Designing a minibinder for Gar1

The target is Gar1 from Methanothermococcus, a protein of the H/ACA RNA-protein complex.

Target sequence: MKKVKLLHNLPNGRIIGRTNYQPKINTPIFLDSFGKKRLGKIYDIFGPLDRPYLNIIPASSALRDKALEKGEAFILQKGKKTKGKRKGSPRRK

Starting binder, 86 residues: GPPPYAGYRFEEFKDMELLPEELKREGARELIELLRKNGIDAKEILKGKSVEEQIEILKRAKPELALEIERFAPFMREFIKILKEQ

This is the structural model for those sequences.
Amino acid sequence: MKKVKLLHNLPNGRIIGRTNYQPKINTPIFLDSFGKKRLGKIYDIFGPLDRPYLNIIPASSALRDKALEKGEAFILQKGKKTKGKRKGSPRRK
Amino acid sequence: GPPPYAGYRFEEFKDMELLPEELKREGARELIELLRKNGIDAKEILKGKSVEEQIEILKRAKPELALEIERFAPFMREFIKILKEQ
Repeated sequence: MKKVKLLHNLPNGRIIGRTNYQPKINTPIFLDSFGKKRLGKIYDIFGPLDRPYLNIIPASSALRDKALEKGEAFILQKGKKTKGKRKGSPRRK
Repeated sequence: GPPPYAGYRFEEFKDMELLPEELKREGARELIELLRKNGIDAKEILKGKSVEEQIEILKRAKPELALEIERFAPFMREFIKILKEQ
């Protein structure tokens, strides 16, 4: 499991988080490090490639409130980086 | 041709107007630092340009950064404000 730092709650119910790795859009995100309590999903990624911001859609306001109280969330995404991914047409994983 | 859409985030553009001011400033400073590390003096080449024109100028100046520059689109208005404060 990889950790996501939770930064802010937006007035429209979205959560802004941050990582030091590249997650995938639509990846499920969880309240716990074992992936048992789903918070919602990653809607979008923006900002620097090496420390991106995440726009997160929580599945409910109750789950959002719990996530913000914890200040962190978790994803199961395990990607292996390759050296070729940054060439003019970078190859993924 | 380049992807037609920084617009993959057209709905998040509205979300980005909701960002706290301190987060907008942090992201804008990160863009300034990215450009500085890559030898771009943004103030000189972006003066008098629209946000869309500024993004295109930056992408042409450093094509290898084009995708990362597009990811900073939500921060461009704050980025310009910081440049004007200098």

The site on Gar1 spans strand residues L7, H8, L10, R14, I16, R18, Y43, D44, I45, F46, Y53 and N55, and loop residues P11, N12, Q22 and G47 through R51. All structures and outcomes here are computed predictions, not laboratory measurements. Every swap is made in the binder and compared with the baseline, the best design so far.

1. Q: What does R to F at position 71, in helix 4, do? A: Predicted affinity falls sharply. Binder R71 hydrogen-bonds to target Q22, lies against I45, F46, G47 and L49, and makes a backbone hydrogen bond with G47. With phenylalanine, the model finds no reliable binding arrangement. A rigid ring probably cannot replace a long, flexible side chain with a polar tip.

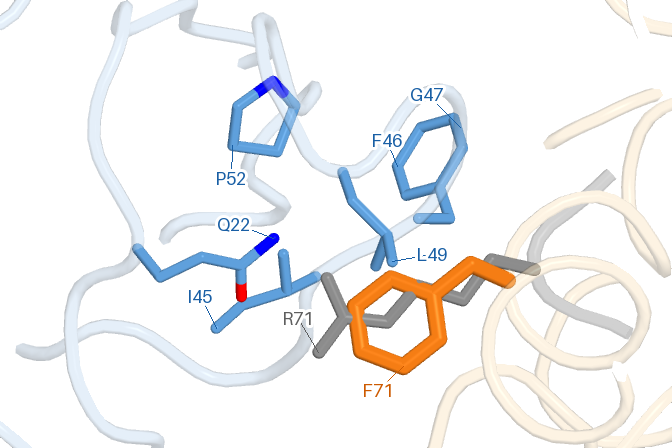
R to F at position 71 near target Q22, F46 and G47, with the old side chain gray, the new one orange and target residues blue. Here and below, any dashes link polar atoms that lie close in one sampled model; only those that persist from model to model count as bonds in the text.

2. Q: How about E to I at position 12, in helix 1? A: Predicted affinity stays about level. Binder E12 rests against target D44, acid beside acid, while isoleucine makes no lasting contact. Relief from repulsion may offset the lost packing. The swap is not kept.

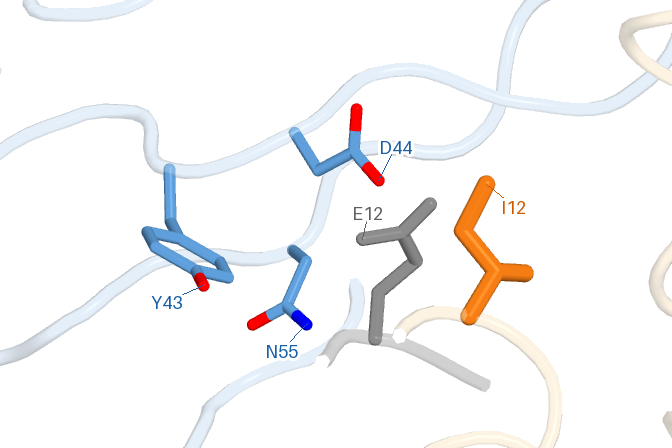
E to I at position 12, with target Y43, D44 and N55.

3. Q: What follows E to V at position 11 with F to Y at position 72? A: The design is far less likely to bind, by the model. Binder E11, in helix 1, has no steady partner, whereas F72, in helix 4, sits on target G47 and P48. The variant has no dependable placement. The added hydroxyl may suit that snug spot poorly, though either swap could be responsible.

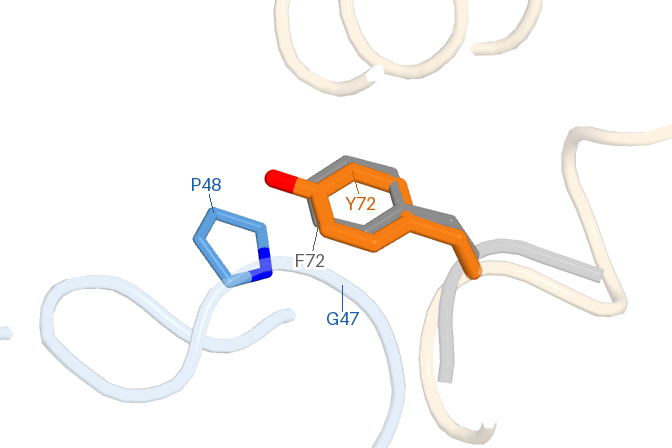
F to Y at position 72, with target G47 and P48.

4. Q: And R to H at position 9 with F to E at position 72? A: Predicted affinity drops steeply. Binder R9, in helix 1, makes no regular contact, so suspicion falls on trading the ring that covers target G47 and P48 for a charge that prefers water. The complex is too uncertain to confirm this.

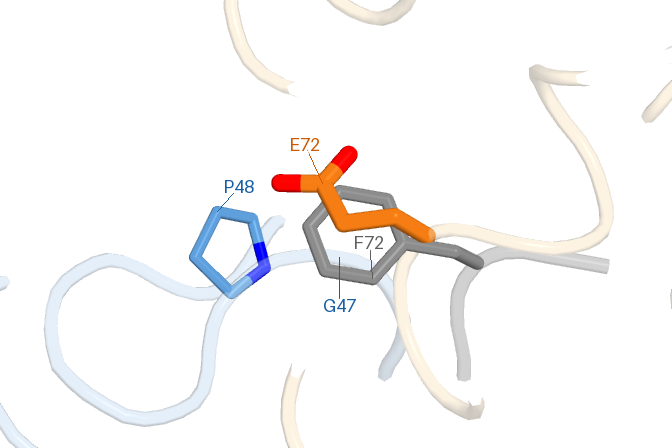
F to E at position 72, with target G47 and P48.

5. Q: What comes of E to A at position 22 and E to Y at position 30, both in helix 2? A: By the model, binding becomes much less likely. Binder E22 has no steady contact here, but E30 forms a salt bridge with target R18, touches P48 and hydrogen-bonds to Y53. Tyrosine is bulkier and cannot supply that charge, a plausible but unisolated reason why no reliable complex emerges.

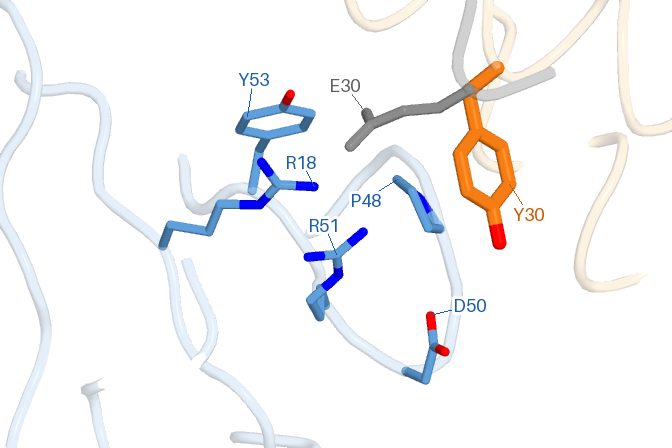
E to Y at position 30, with target R18, P48 and Y53.

6. Q: What about L to I at position 19 with F to H at position 75? A: There is a large fall in predicted affinity. Binder L19, in a loop, meets target I16, and F75, in helix 4, lies against target F46 and Y53. The variant cannot be placed with confidence. Earlier branching at 19 or a more polar ring at 75 could each spoil this hydrophobic fit.

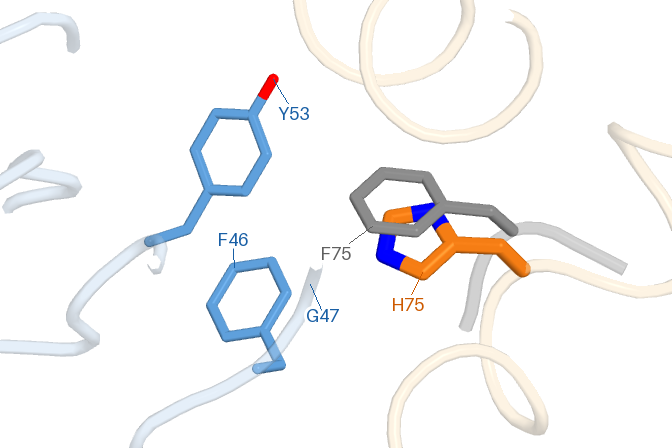
F to H at position 75, laid onto the earlier design's pose, with target F46, G47 and Y53.

7. Q: How does the binder take Y to F at position 8 and L to I at position 23? A: Predicted affinity rises. Binder position 8, in helix 1, has no steady target contact either way. In helix 2, L23 touches target Y53, while I23 also reaches L7 and H8, and binder L19 gains target F46. Isoleucine's shape seems to fit these strands better, although its effect is not isolated. Both swaps enter the baseline.

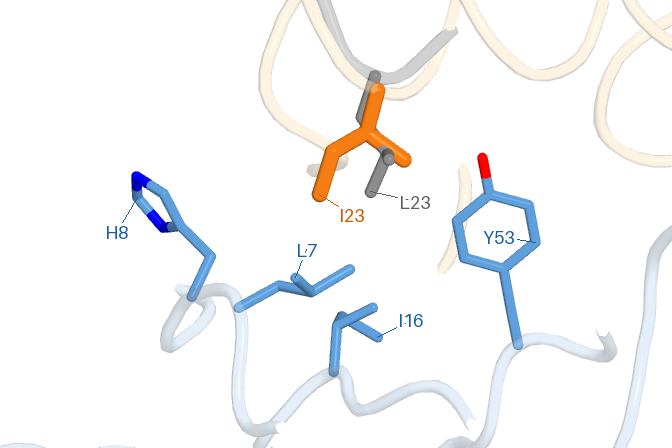
L to I at position 23, with target L7, H8, I16 and Y53.

8. Q: What happens with E to I at position 12 and R to G at position 71? A: Predicted affinity falls. In this baseline, binder E12 touches and hydrogen-bonds to target Y43, near D44; I12 simply rests on D44. Binder G71 keeps the backbone hydrogen bond to target G47 but loses arginine's packing across I45, F46, G47 and L49. Since the swap at 12 is neutral in trial 2, the missing arginine side chain is the likelier cause.

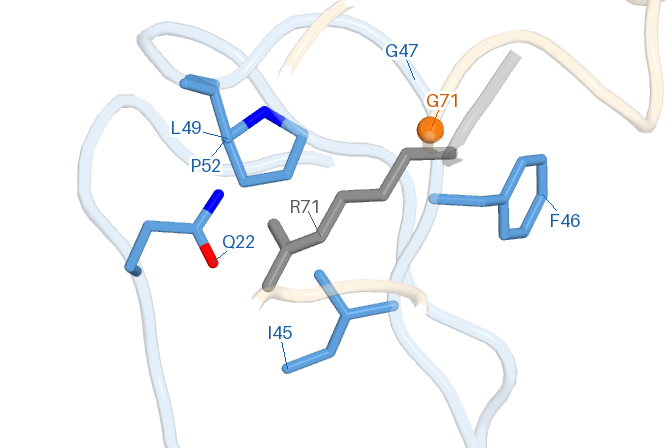
R to G at position 71, with target I45, F46, G47 and L49.

9. Q: What does D to L at position 15, in helix 1, bring? A: The design is more likely to bind, by the model. Binder D15 hydrogen-bonds to target N12 and forms a salt bridge with R14; leucine gives these up to settle against target F46. Binder I23 gains target I16, while binder M16 loses target F46 and N55. Covering the aromatic ring appears to be worth more than the polar links, which must compete with water. L15 joins the baseline.

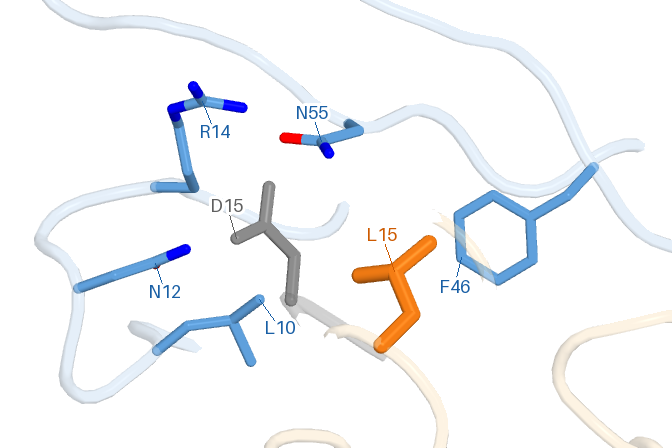
D to L at position 15, with target N12, R14 and F46.

10. Q: Where do P to T at position 20 and F to T at position 72 lead? A: Predicted affinity falls a long way. Binder P20, in a loop, rests on target H8 and L10, and F72 covers target G47 and P48. No trustworthy complex remains. Threonine offers neither proline's rigidity nor phenylalanine's broad face, and either loss might matter.

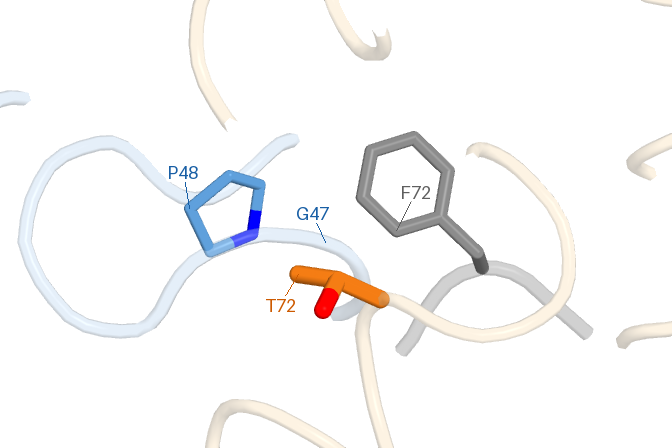
F to T at position 72, with target G47 and P48.

11. Q: What is the effect of L to Q at position 15? A: The model makes binding less likely. Binder L15 lies against target F46, whereas glutamine only brushes target R14 and Y43. With both aspartate and glutamine trailing leucine, this position appears to favor a nonpolar side chain.

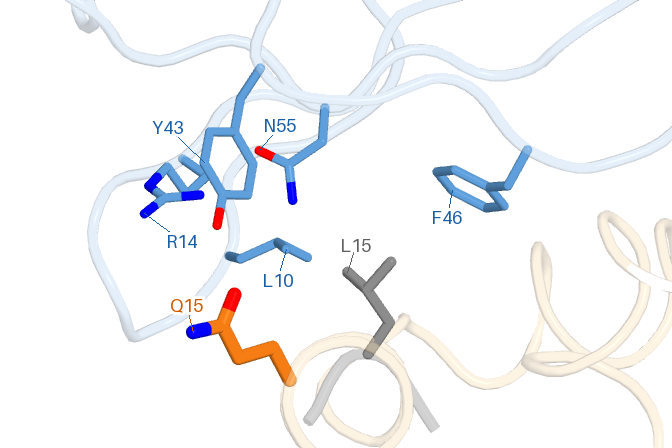
L to Q at position 15, with target R14, Y43 and F46.

12. Q: How does G to K at position 27, in helix 2, fare? A: Predicted affinity plunges. Binder G27 only grazes target Y53, and the lysine variant finds no convincing placement. Glycine probably leaves room for the helix to approach closely; lysine adds bulk, along with positive charge near target R18.

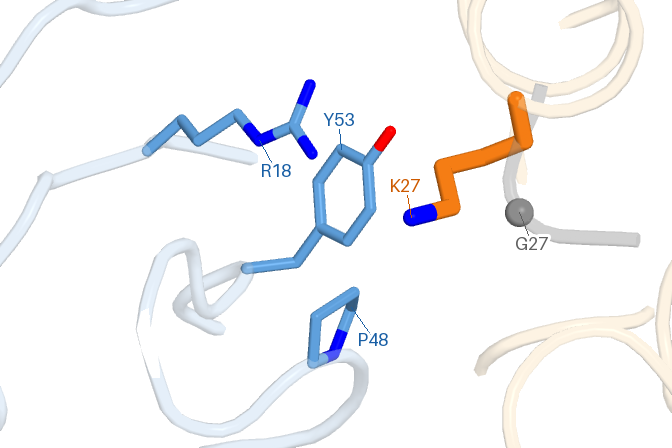
G to K at position 27, with target R18, P48 and Y53.

13. Q: What results from E to R at position 22 with E to D at position 68? A: Binding is much less likely, by the model. Binder E22 hydrogen-bonds to target H8 in this baseline, but arginine scarcely reaches it. In helix 4, binder E68 lies on target P48 and L49 and hydrogen-bonds to the L49 backbone, despite the like charge of nearby D50. The shorter aspartate keeps only the packing on L49. Either lost hydrogen bond could contribute.

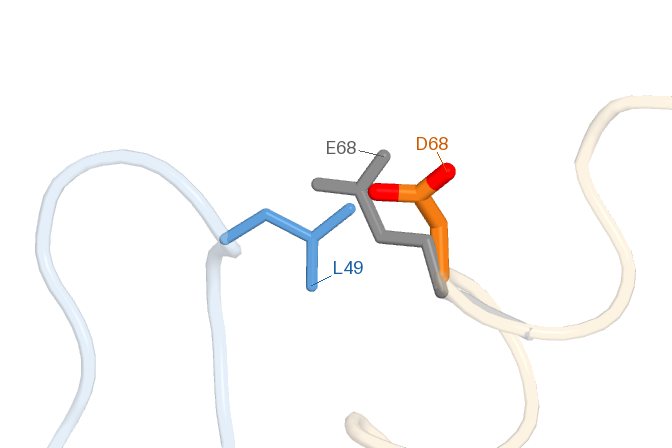
E to D at position 68, with the old binder laid onto the new pose and target L49 drawn.

14. Q: And P to Y at position 20? A: Predicted affinity is far lower. Binder P20 fits against target H8 and L10, while tyrosine leaves the complex unresolved. A compact ring that fixes the loop's shape may be what this spot needs, which also fits trial 10.

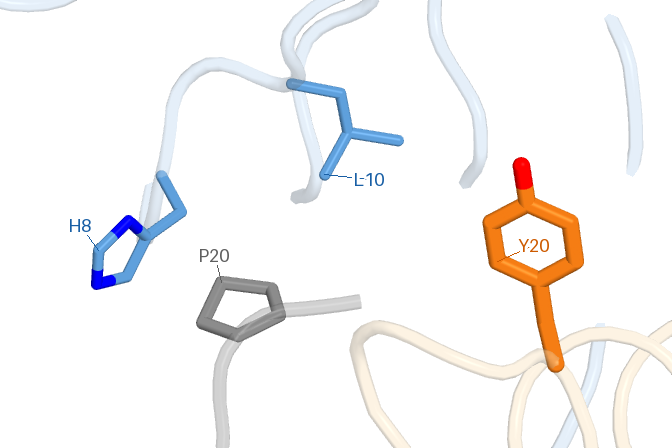
P to Y at position 20, laid onto the earlier design's pose, with target H8 and L10.

15. Q: What do F to A at position 10 and E to I at position 12 do together? A: Predicted affinity goes up. Neither helix 1 position holds a steady target contact before or after, but binder E11 gains a salt bridge with target R14. A small shift of the helix might allow this; the swapped residues' own contacts do not explain the gain. Both swaps are carried forward.

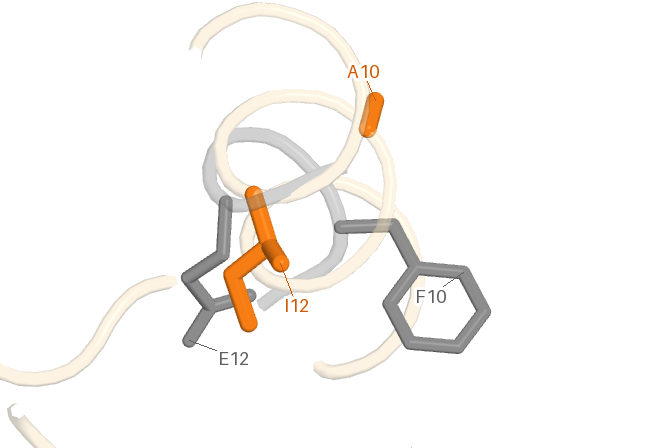
F to A at position 10 and E to I at position 12, with no target residue close enough to draw.

16. Q: What about E to M at position 26 with R to V at position 71? A: By the model, the design is far less likely to bind, and its placement becomes unreliable. Binder E26, in helix 2, forms a salt bridge with target R18 that methionine cannot make. Valine lacks the reach and polar tip that binder R71 brings to target Q22, I45, F46 and L49. The two effects cannot be separated.

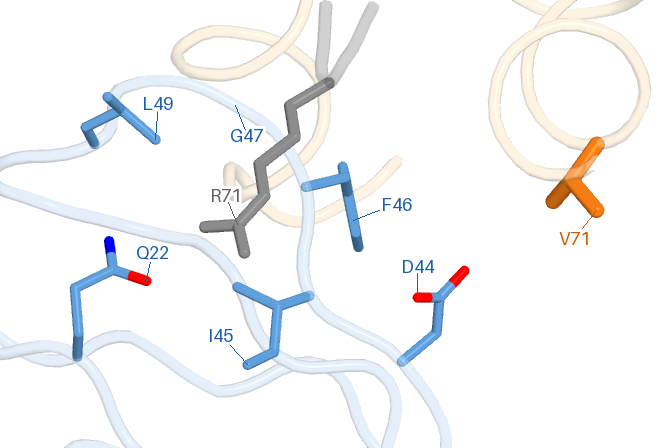
R to V at position 71, laid onto the earlier design's pose, with target Q22, I45, F46 and L49.

17. Q: What does P to I at position 74, in helix 4, change? A: Predicted affinity declines. Both binder residues touch target F46, so the contacts do not account for the difference. Proline may shape the helix in a way isoleucine cannot.

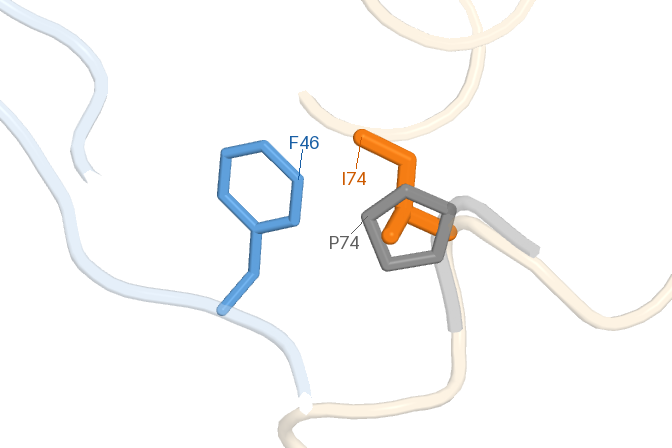
P to I at position 74, with target F46.

The best design comes from trial 15. It carries F8, A10, I12, L15 and I23, and its predicted affinity is far above that of the start, with a confidently modelled interface.

Final sequence: GPPPYAGFRAEIFKLMELLPEEIKREGARELIELLRKNGIDAKEILKGKSVEEQIEILKRAKPELALEIERFAPFMREFIKILKEQ

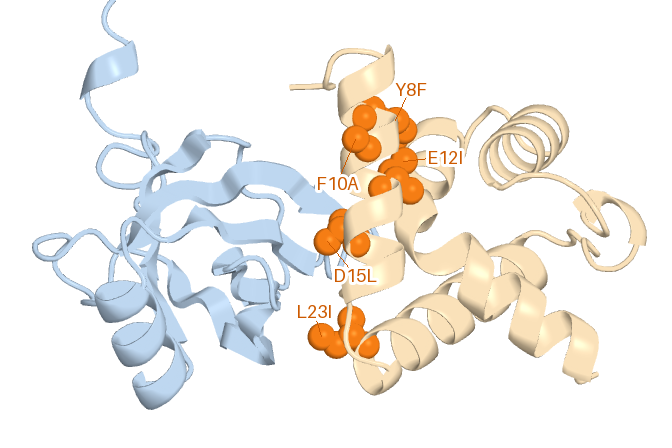
The final complex, with the target pale blue, the binder pale orange and side chains that differ from the start as orange spheres.

What does Gar1 want from a binder? The predictions favor a nonpolar cover for target F46, supplied by binder L15, L19, P74 and F75, with binder I23 against target L7, I16 and Y53. Along the target loop from G47 to L49, they favor a long arginine at binder position 71 and, on evidence from paired swaps, phenylalanine at 72 and glutamate at 68. Around this core, acids meet the target's arginines: binder E26 and E30 pair with R18, and binder E11 with R14.

The predictions also favor keeping proline at binder positions 20 and 74 and glycine at 27. They argue against polar residues at 15, bulky replacements at 20 or 27, and swapping out R71. More tentatively, they discourage polar groups at 72 or 75 and removing the acids that face target R18.